# Designing a minibinder against a Micromonospora DUF6221 family protein

The target is a DUF6221 family protein from Micromonospora, possibly a single domain of it.

Target sequence: MGELGTWLRAQLDAVETETRNLLAEAQRVSLTLKEPRLLGREIPGWHSWRDVEQVCVDRLAELAVMRRVVDEHDPTDPCDAHDASLRTVPCDTVLLVALAFARRPGYQERWRLP

Starting binder: MTEEEILNMSDDEIIARLKAIKEKAIRTGNDLLAKVIDFLIEQIAPYMDSQGDDDEDEDVLRALLRMIRVVLNRQ

The predicted pose of the binder on its target:
Amino acid sequence: MGELGTWLRAQLDAVETETRNLLAEAQRVSLTLKEPRLLGREIPGWHSWRDVEQVCVDRLAELAVMRRVVDEHDPTDPCDAHDASLRTVPCDTVLLVALAFARRPGYQERWRLP
Amino acid sequence: MTEEEILNMSDDEIIARLKAIKEKAIRTGNDLLAKVIDFLIEQIAPYMDSQGDDDEDEDVLRALLRMIRVVLNRQ
């Protein structure tokens, strides 16, 4: 697993952990507010916490797809016909996934596809 | 930072700290955290200005403070 694959998996792990933490807290808030009759249906943000939950769930699904793609193309076998000594060249598929994280610290511009 | 420390901060100070974290989140591609912060800012004034006359207002305030604490303890 090369430098890109190591960094990218670290980003996937970090974003997944953060998203799960935010989801858990949003769910806890939603449970606290789940009796609208006692608080009134006019409580601002009650529906916004549901929206935060949904965005977190959708993000986790996206990360699962990205992780599966990285796992299938990052190397116990080379992505192309190169032997293992040549796997320092990143596969285009992994480079495309890494583009989703290009604003994050540690992204290297040499990984950016034209 | 503790929930008690946050409860003793002014609304303006809490909002300023949340905005600073939001700006860093946007710079580093954490759009989800930025959305959560926008939501927290919108919730602060109604509940921090409340006198908390019943148990349900206190429960809502405590839940809000818990989420604010989670966000403020991130870097």
């Amino acid at each position: 697993m090369g430098e890109l694959g190591t960094w990218l998996r670290a980003q996937l792990d970090a974003v997944e952990t953060e998203t799960r933490n935010l989801l858990a807290e949003a769910q806890r808030v939603s449970l606290t507010l789940k009796e609208p009759r006692l608080l009134g249906r006019e409580i601002p943000g009650w529906h916004s916490w549901r929206d935060v939950e949904q965005v977190c769930v959708d993000r986790l699904a996206e990360l699962a797809v990205m992780r599966r793609v990285v796992d299938e193309h990052d190397p116990t076998d080379p992505c192309d016909a190169h032997d293992a000594s040549l796997r320092t060249v990143p596969c285009d598929t992994v480079l495309l996934v890494a583009l989703a994280f290009a604003r994050r610290p540690g992204y290297q511009e040499r990984w950016r596809l034209p | 930072m503790t929930e008690e420390e946050i409860l003793n901060m002014s609304d303006d100070e809490i909002i300023a700290r949340l905005k600073a974290i939001k700006e860093k989140a946007i710079r580093t591609g954490n759009d989800l955290l930025a959305k959560v912060i926008d939501f927290l800012i919108e919730q602060i004034a109604p509940y921090m200005d409340s006198q908390g006359d019943d148990d349900e207002d206190e429960d809502v305030l405590r839940a809000l403070l818990r989420m604010i604490r989670v966000v403020l303890n991130r870097q």

All structures and changes in binding described here are computational predictions, not experimental observations.

## Helix 3 beside target R103

The binder mutation D31P ranks worse than the starting design, which remains the current lead. D31, early in helix 3, forms a salt bridge with target R103, whereas the mutant has no reliably placed complex. Proline removes both the charge and the backbone NH, and either loss could matter.

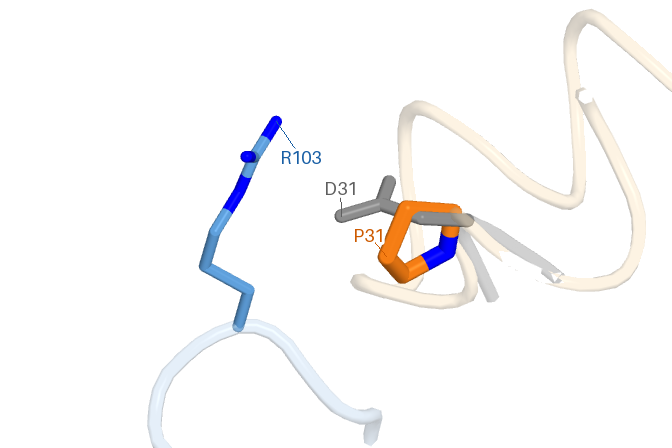
Binder mutation D31P beside target R103, with the old side chain gray, the new one orange and target residues blue. Only one of the repeated predictions is pictured each time, with dashes for its possible hydrogen bonds; the text follows the consensus of the predictions, so the two can differ.

## Helices 3 and 4 around target L33 and I43

Together, D59E and L64I in helix 4 score above the current lead and are carried forward. D59 only grazes target T32, while the longer glutamate packs against it. L64 has no stable partner, and I64 just reaches target W49. Either gain may contribute.

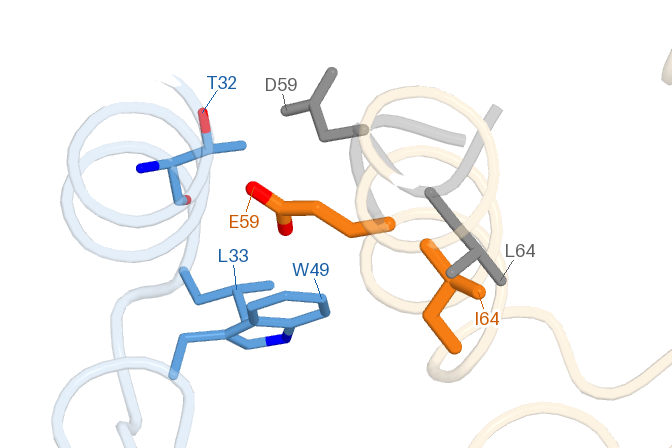
D59E and L64I with target T32, L33 and W49.

Predicted affinity is higher with E42S and V60I, so both stay. In helix 3, E42 merely brushes target I43. S42 packs against target R41 and I43 and hydrogen-bonds to the R41 backbone, perhaps because a smaller residue lets that loop approach. I60 keeps valine's contact with target L33, and binder I64 now settles against target W49.

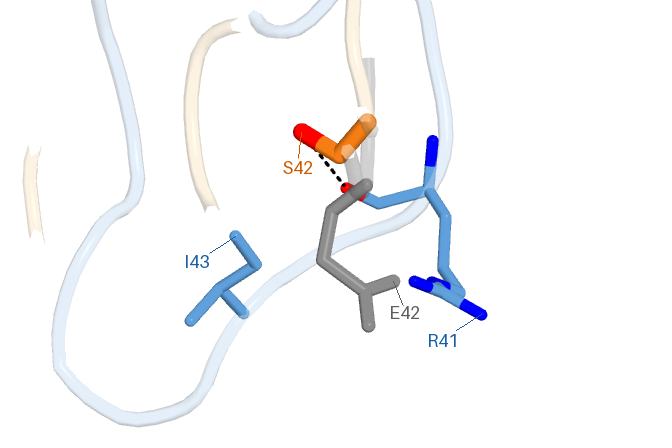
E42S with target R41 and I43.

The mutant combining K35V and I60M ranks far worse and is dropped. Binder K35 lies against target W46, as a lysine's long hydrocarbon stem can against an aromatic ring, but valine holds no lasting contact. M60 keeps target L33 and adds T32, while binder F39 loses target L38. The shorter residue at 35 or the more flexible one at 60 could be responsible.

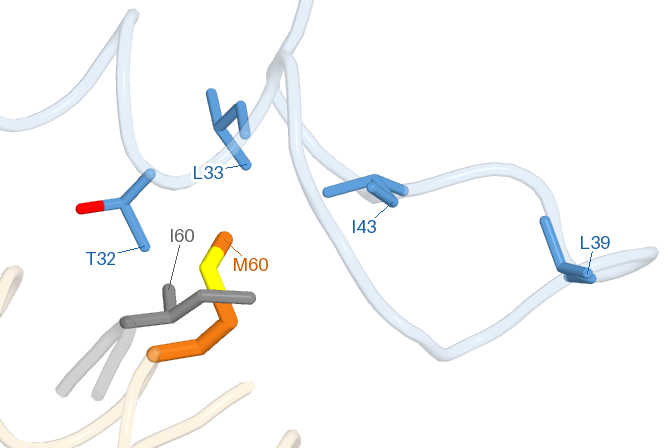
I60M with target T32, L33, L39 and I43.

## Helices 2 and 4 near target R104, E25 and E18

T28E, P46A and R66K are jointly predicted to be beneficial, and this mutant becomes the current lead. In helix 2, E28 keeps threonine's contact with target P105 and adds R104, a positive neighbor that should suit an acid. A46 rests on target L39 as proline does. K66 packs against target E25 and R28, where arginine only skims E25. The gain comes despite losing the salt bridge from binder D31 to target R103, so that bridge appears dispensable.

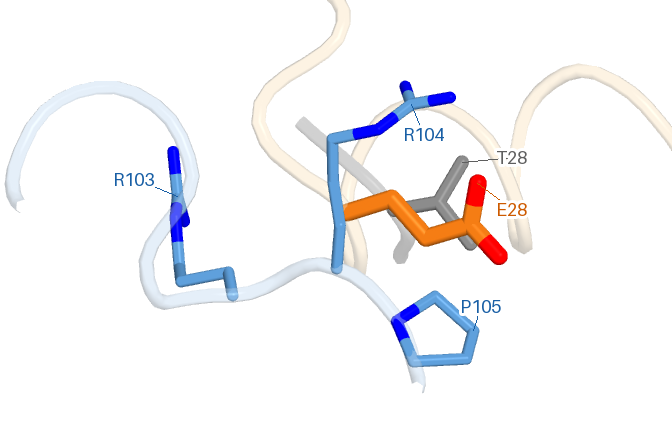
T28E with target R103, R104 and P105.

E58R is predicted to be neutral and is not kept. Neither side chain at this helix 4 position has a persistent target contact, which probably explains why reversing the charge matters so little.

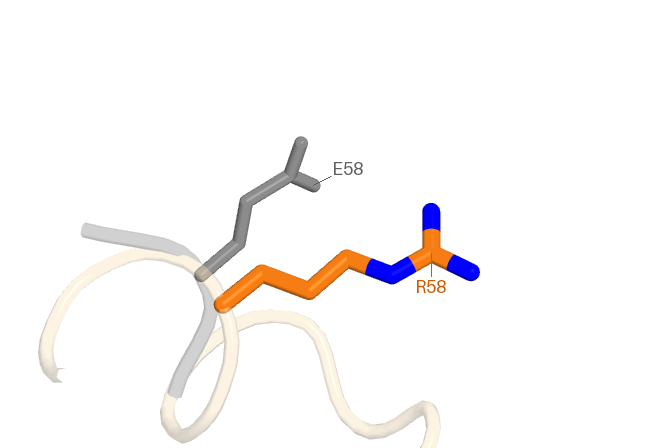
E58R, with no target residue near enough to draw.

With L72F and R74D, the mutant ranks better and takes over as the current lead. Position 72 stays off the target with either residue. R74 forms a salt bridge with target E18, while D74 hydrogen-bonds to target N21 and puts a like charge near E18. That trade alone does not obviously explain the gain. Elsewhere, binder E56 picks up a salt bridge with target R37 and binder Y47 packs on target L39, which may help.

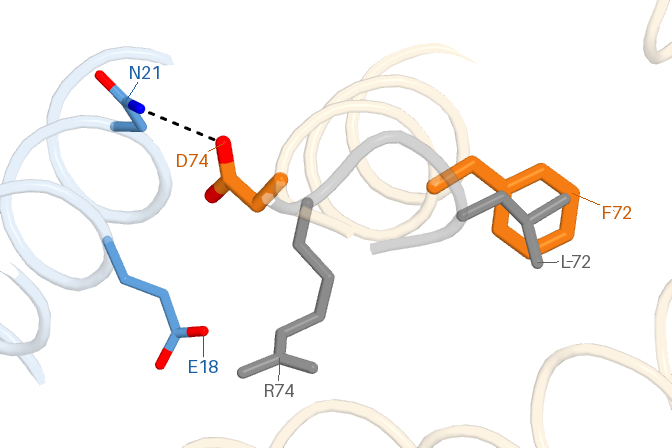
R74D and L72F with target E18 and N21.

Combining E59A, K66R and D74H gives lower predicted affinity, so the current lead stands. A59, like E59, makes only glancing contact around target L33. H74 trades the hydrogen bond to target N21 for one to E18. R66 retains target E25 but brings its positive charge close to target R28. That repulsion is a plausible cost, though it is not tested alone.

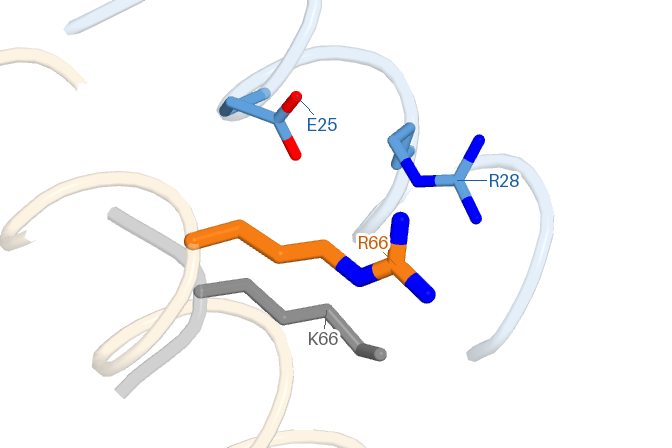
K66R with target E25 and R28.

## The start of helix 2 and the face toward target W49

On its own, D11N scores above the current lead and is adopted. Neither residue at this position, early in helix 2, holds a contact with the target, so the interface does not explain the result. An effect on the binder's own fold or net charge is possible.

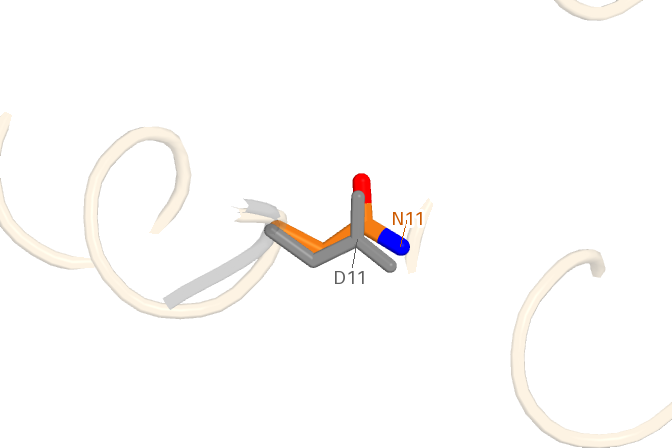
D11N, with no target residue near enough to draw.

The pair E56S and I64L is predicted to be deleterious and is discarded. Serine is short and uncharged, and it loses the salt bridge that binder E56 makes with target R37. L64 packs on target W49 just as isoleucine does. The missing bridge is the more visible suspect, but leucine's different shape may also count.

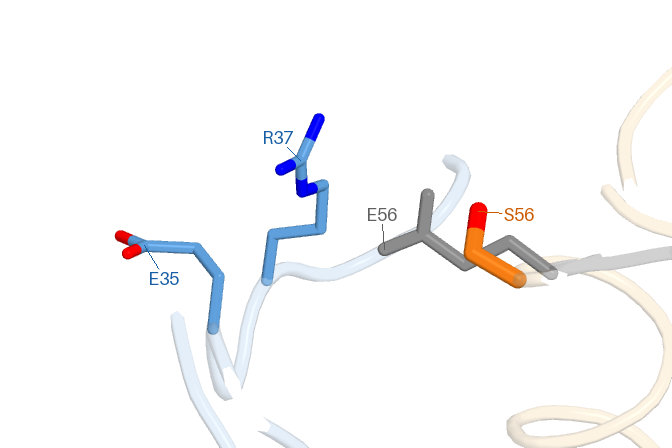
E56S with target E35 and R37.

I44L with M67L ranks better, and both mutations join the current lead. Position 44 in helix 3 has no regular target partner before or after. In helix 4, M67 contacts target E25, A26, W49 and V52, whereas L67 keeps E25 and W49 and exchanges the others for L22. Binder I60 also gains target P36. Leucine may fit this largely hydrophobic patch with less flexibility to give up than methionine.

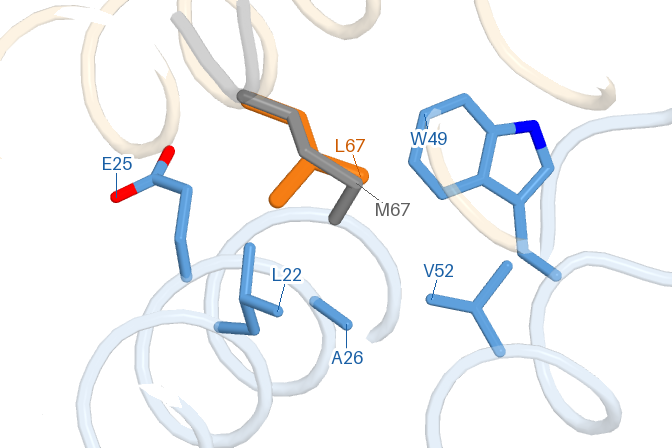
M67L with target L22, E25, A26, W49 and V52.

## The target's R103 and R37 loops and the surface between

Predicted affinity is essentially unchanged by R27Y, which is left out. Tyrosine packs against target R103, which arginine only brushes, and binder E28 forms a salt bridge with target R104. However, E28 leaves target P105, and binder I26 loses its backbone hydrogen bond to R103. The gains and losses seem to cancel.

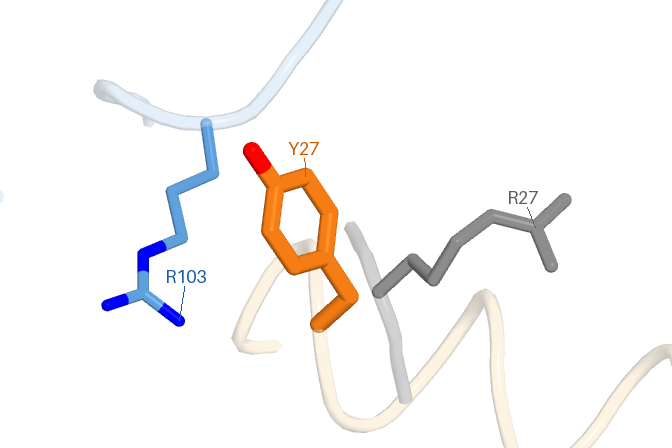
R27Y with target R103.

A mutant carrying N30R and I64L scores below the current lead and is set aside. In the loop before helix 3, N30 hydrogen-bonds to target E18. Arginine turns this into a salt bridge but also sits near the positive target R104. L64 still contacts target W49, while binder I60, K66 and L67 lose target P36, E25 and L22, respectively. Repulsion or looser helix 4 packing may outweigh the new bridge.

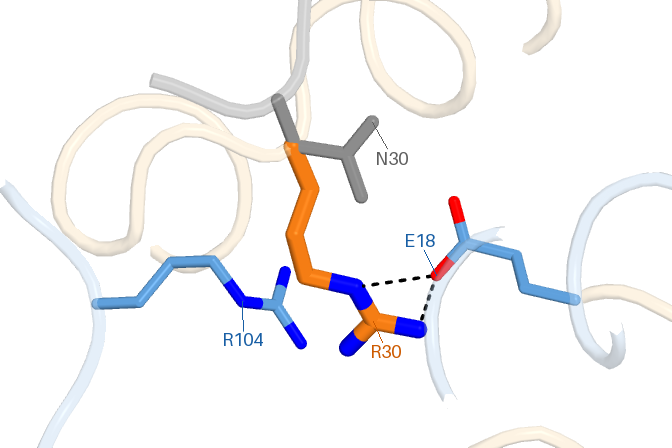
N30R with target E18 and R104.

Predicted affinity is far lower for R27T, L33F and L67I, and none is retained. T27 only grazes target R103, as arginine does. Binder F33 packs on target E18 and L22, where leucine just skims E18. I67 has only light contact with target L22, E25 and W49, all of which L67 packs against. Binder L32 and V36 also lose target T19 and L22, respectively. The bulky ring or isoleucine's branching near the backbone may disturb the hydrophobic fit.

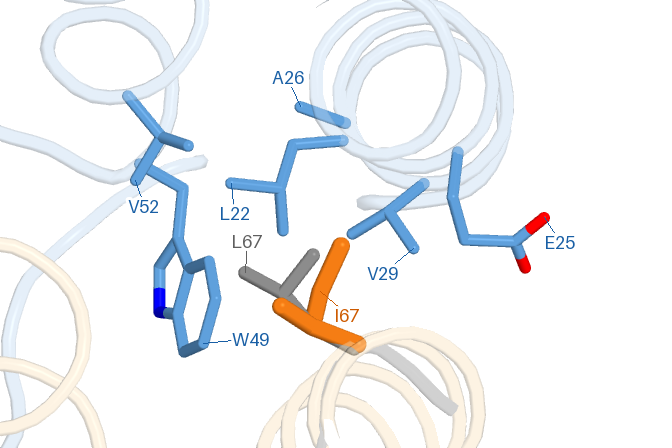
L67I with target L22, E25, A26, V29, W49 and V52.

G29P plus E56N is predicted to be strongly deleterious, leaving the current lead in place. P29 packs on target R103 more closely than glycine, but may strain the binder's loop. N56 gives up the salt bridge to target R37 and only brushes E35 and R37. As with serine, losing the acid at 56 accompanies a drop, although neither mutant isolates it.

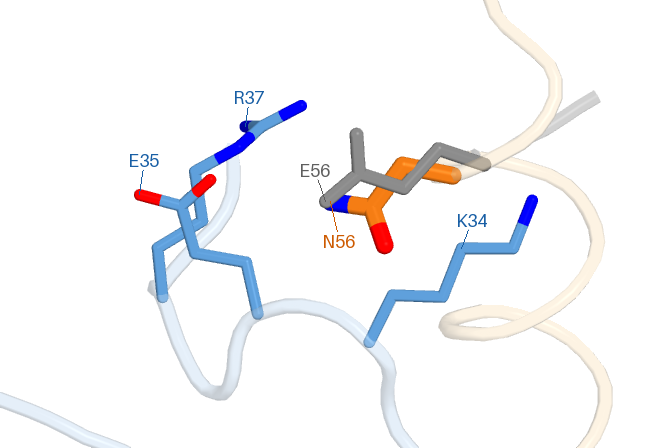
E56N with target K34, E35 and R37.

K35R with D57N ranks about level with the current lead and is not taken up. R35 lightly touches target W46 and V55, so lysine's firmer packing on W46 appears not to be essential. N57 loses aspartate's salt bridge to target R37 and just reaches L39. Binder E56 may be enough to satisfy R37.

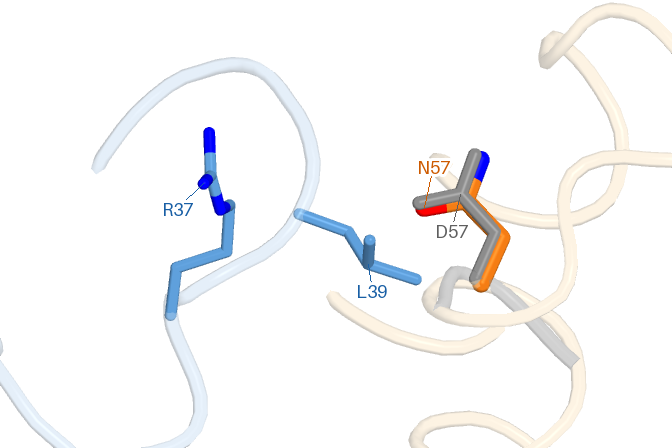
D57N with target R37 and L39.

## The whole interface

The best design overall carries D11N, T28E, E42S, I44L, P46A, D59E, V60I, L64I, R66K, M67L, L72F and R74D. It ranks far better than the start, and its interface is predicted with confidence.

Final binder: MTEEEILNMSNDEIIARLKAIKEKAIREGNDLLAKVIDFLISQLAAYMDSQGDDDEDEEILRAILKLIRVVFNDQ

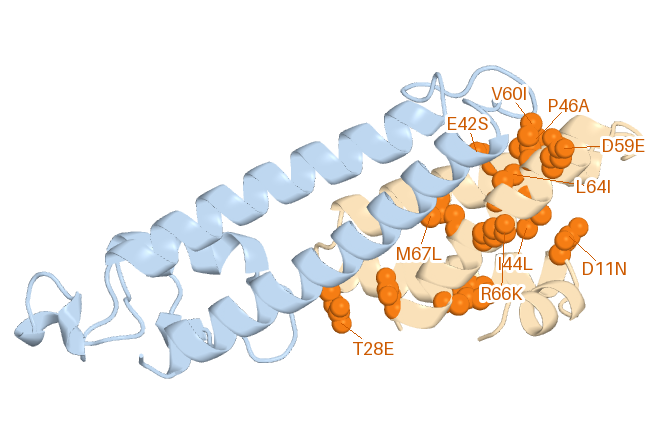
The final complex, with the target pale blue, the binder pale orange and side chains that differ from the start shown as orange spheres.

The predictions favor a hydrophobic center built from helices 3 and 4. Binder F39, A63, I64 and L67 gather around target W49, while V36, L67 and V70 cover target L22, and L32 rests on T19 and V55. Shape seems to matter, with isoleucine at 60 and 64 and leucine at 67 in the best design.

Along the target loop from R37 to I43, the favored design places acids at binder 54, 56 and 57 against R37, with E56 apparently more important than D57. Small residues sit at 42 and 46, and Q43 and Y47 meet target L39. At the other edges, binder K35 lies on target W46, K66 on E25 and E28 on P105. Hydrogen bonds join binder N30 to target E18, D74 to N21 and the I26 backbone to R103.

The predictions disfavor proline at binder 31. Because most mutations come in groups, the other warnings are tentative: proline at 29, arginine at 30 or 66 near target arginines, phenylalanine at 33, valine at 35, an uncharged residue at 56, methionine at 60, leucine at 64 and isoleucine at 67.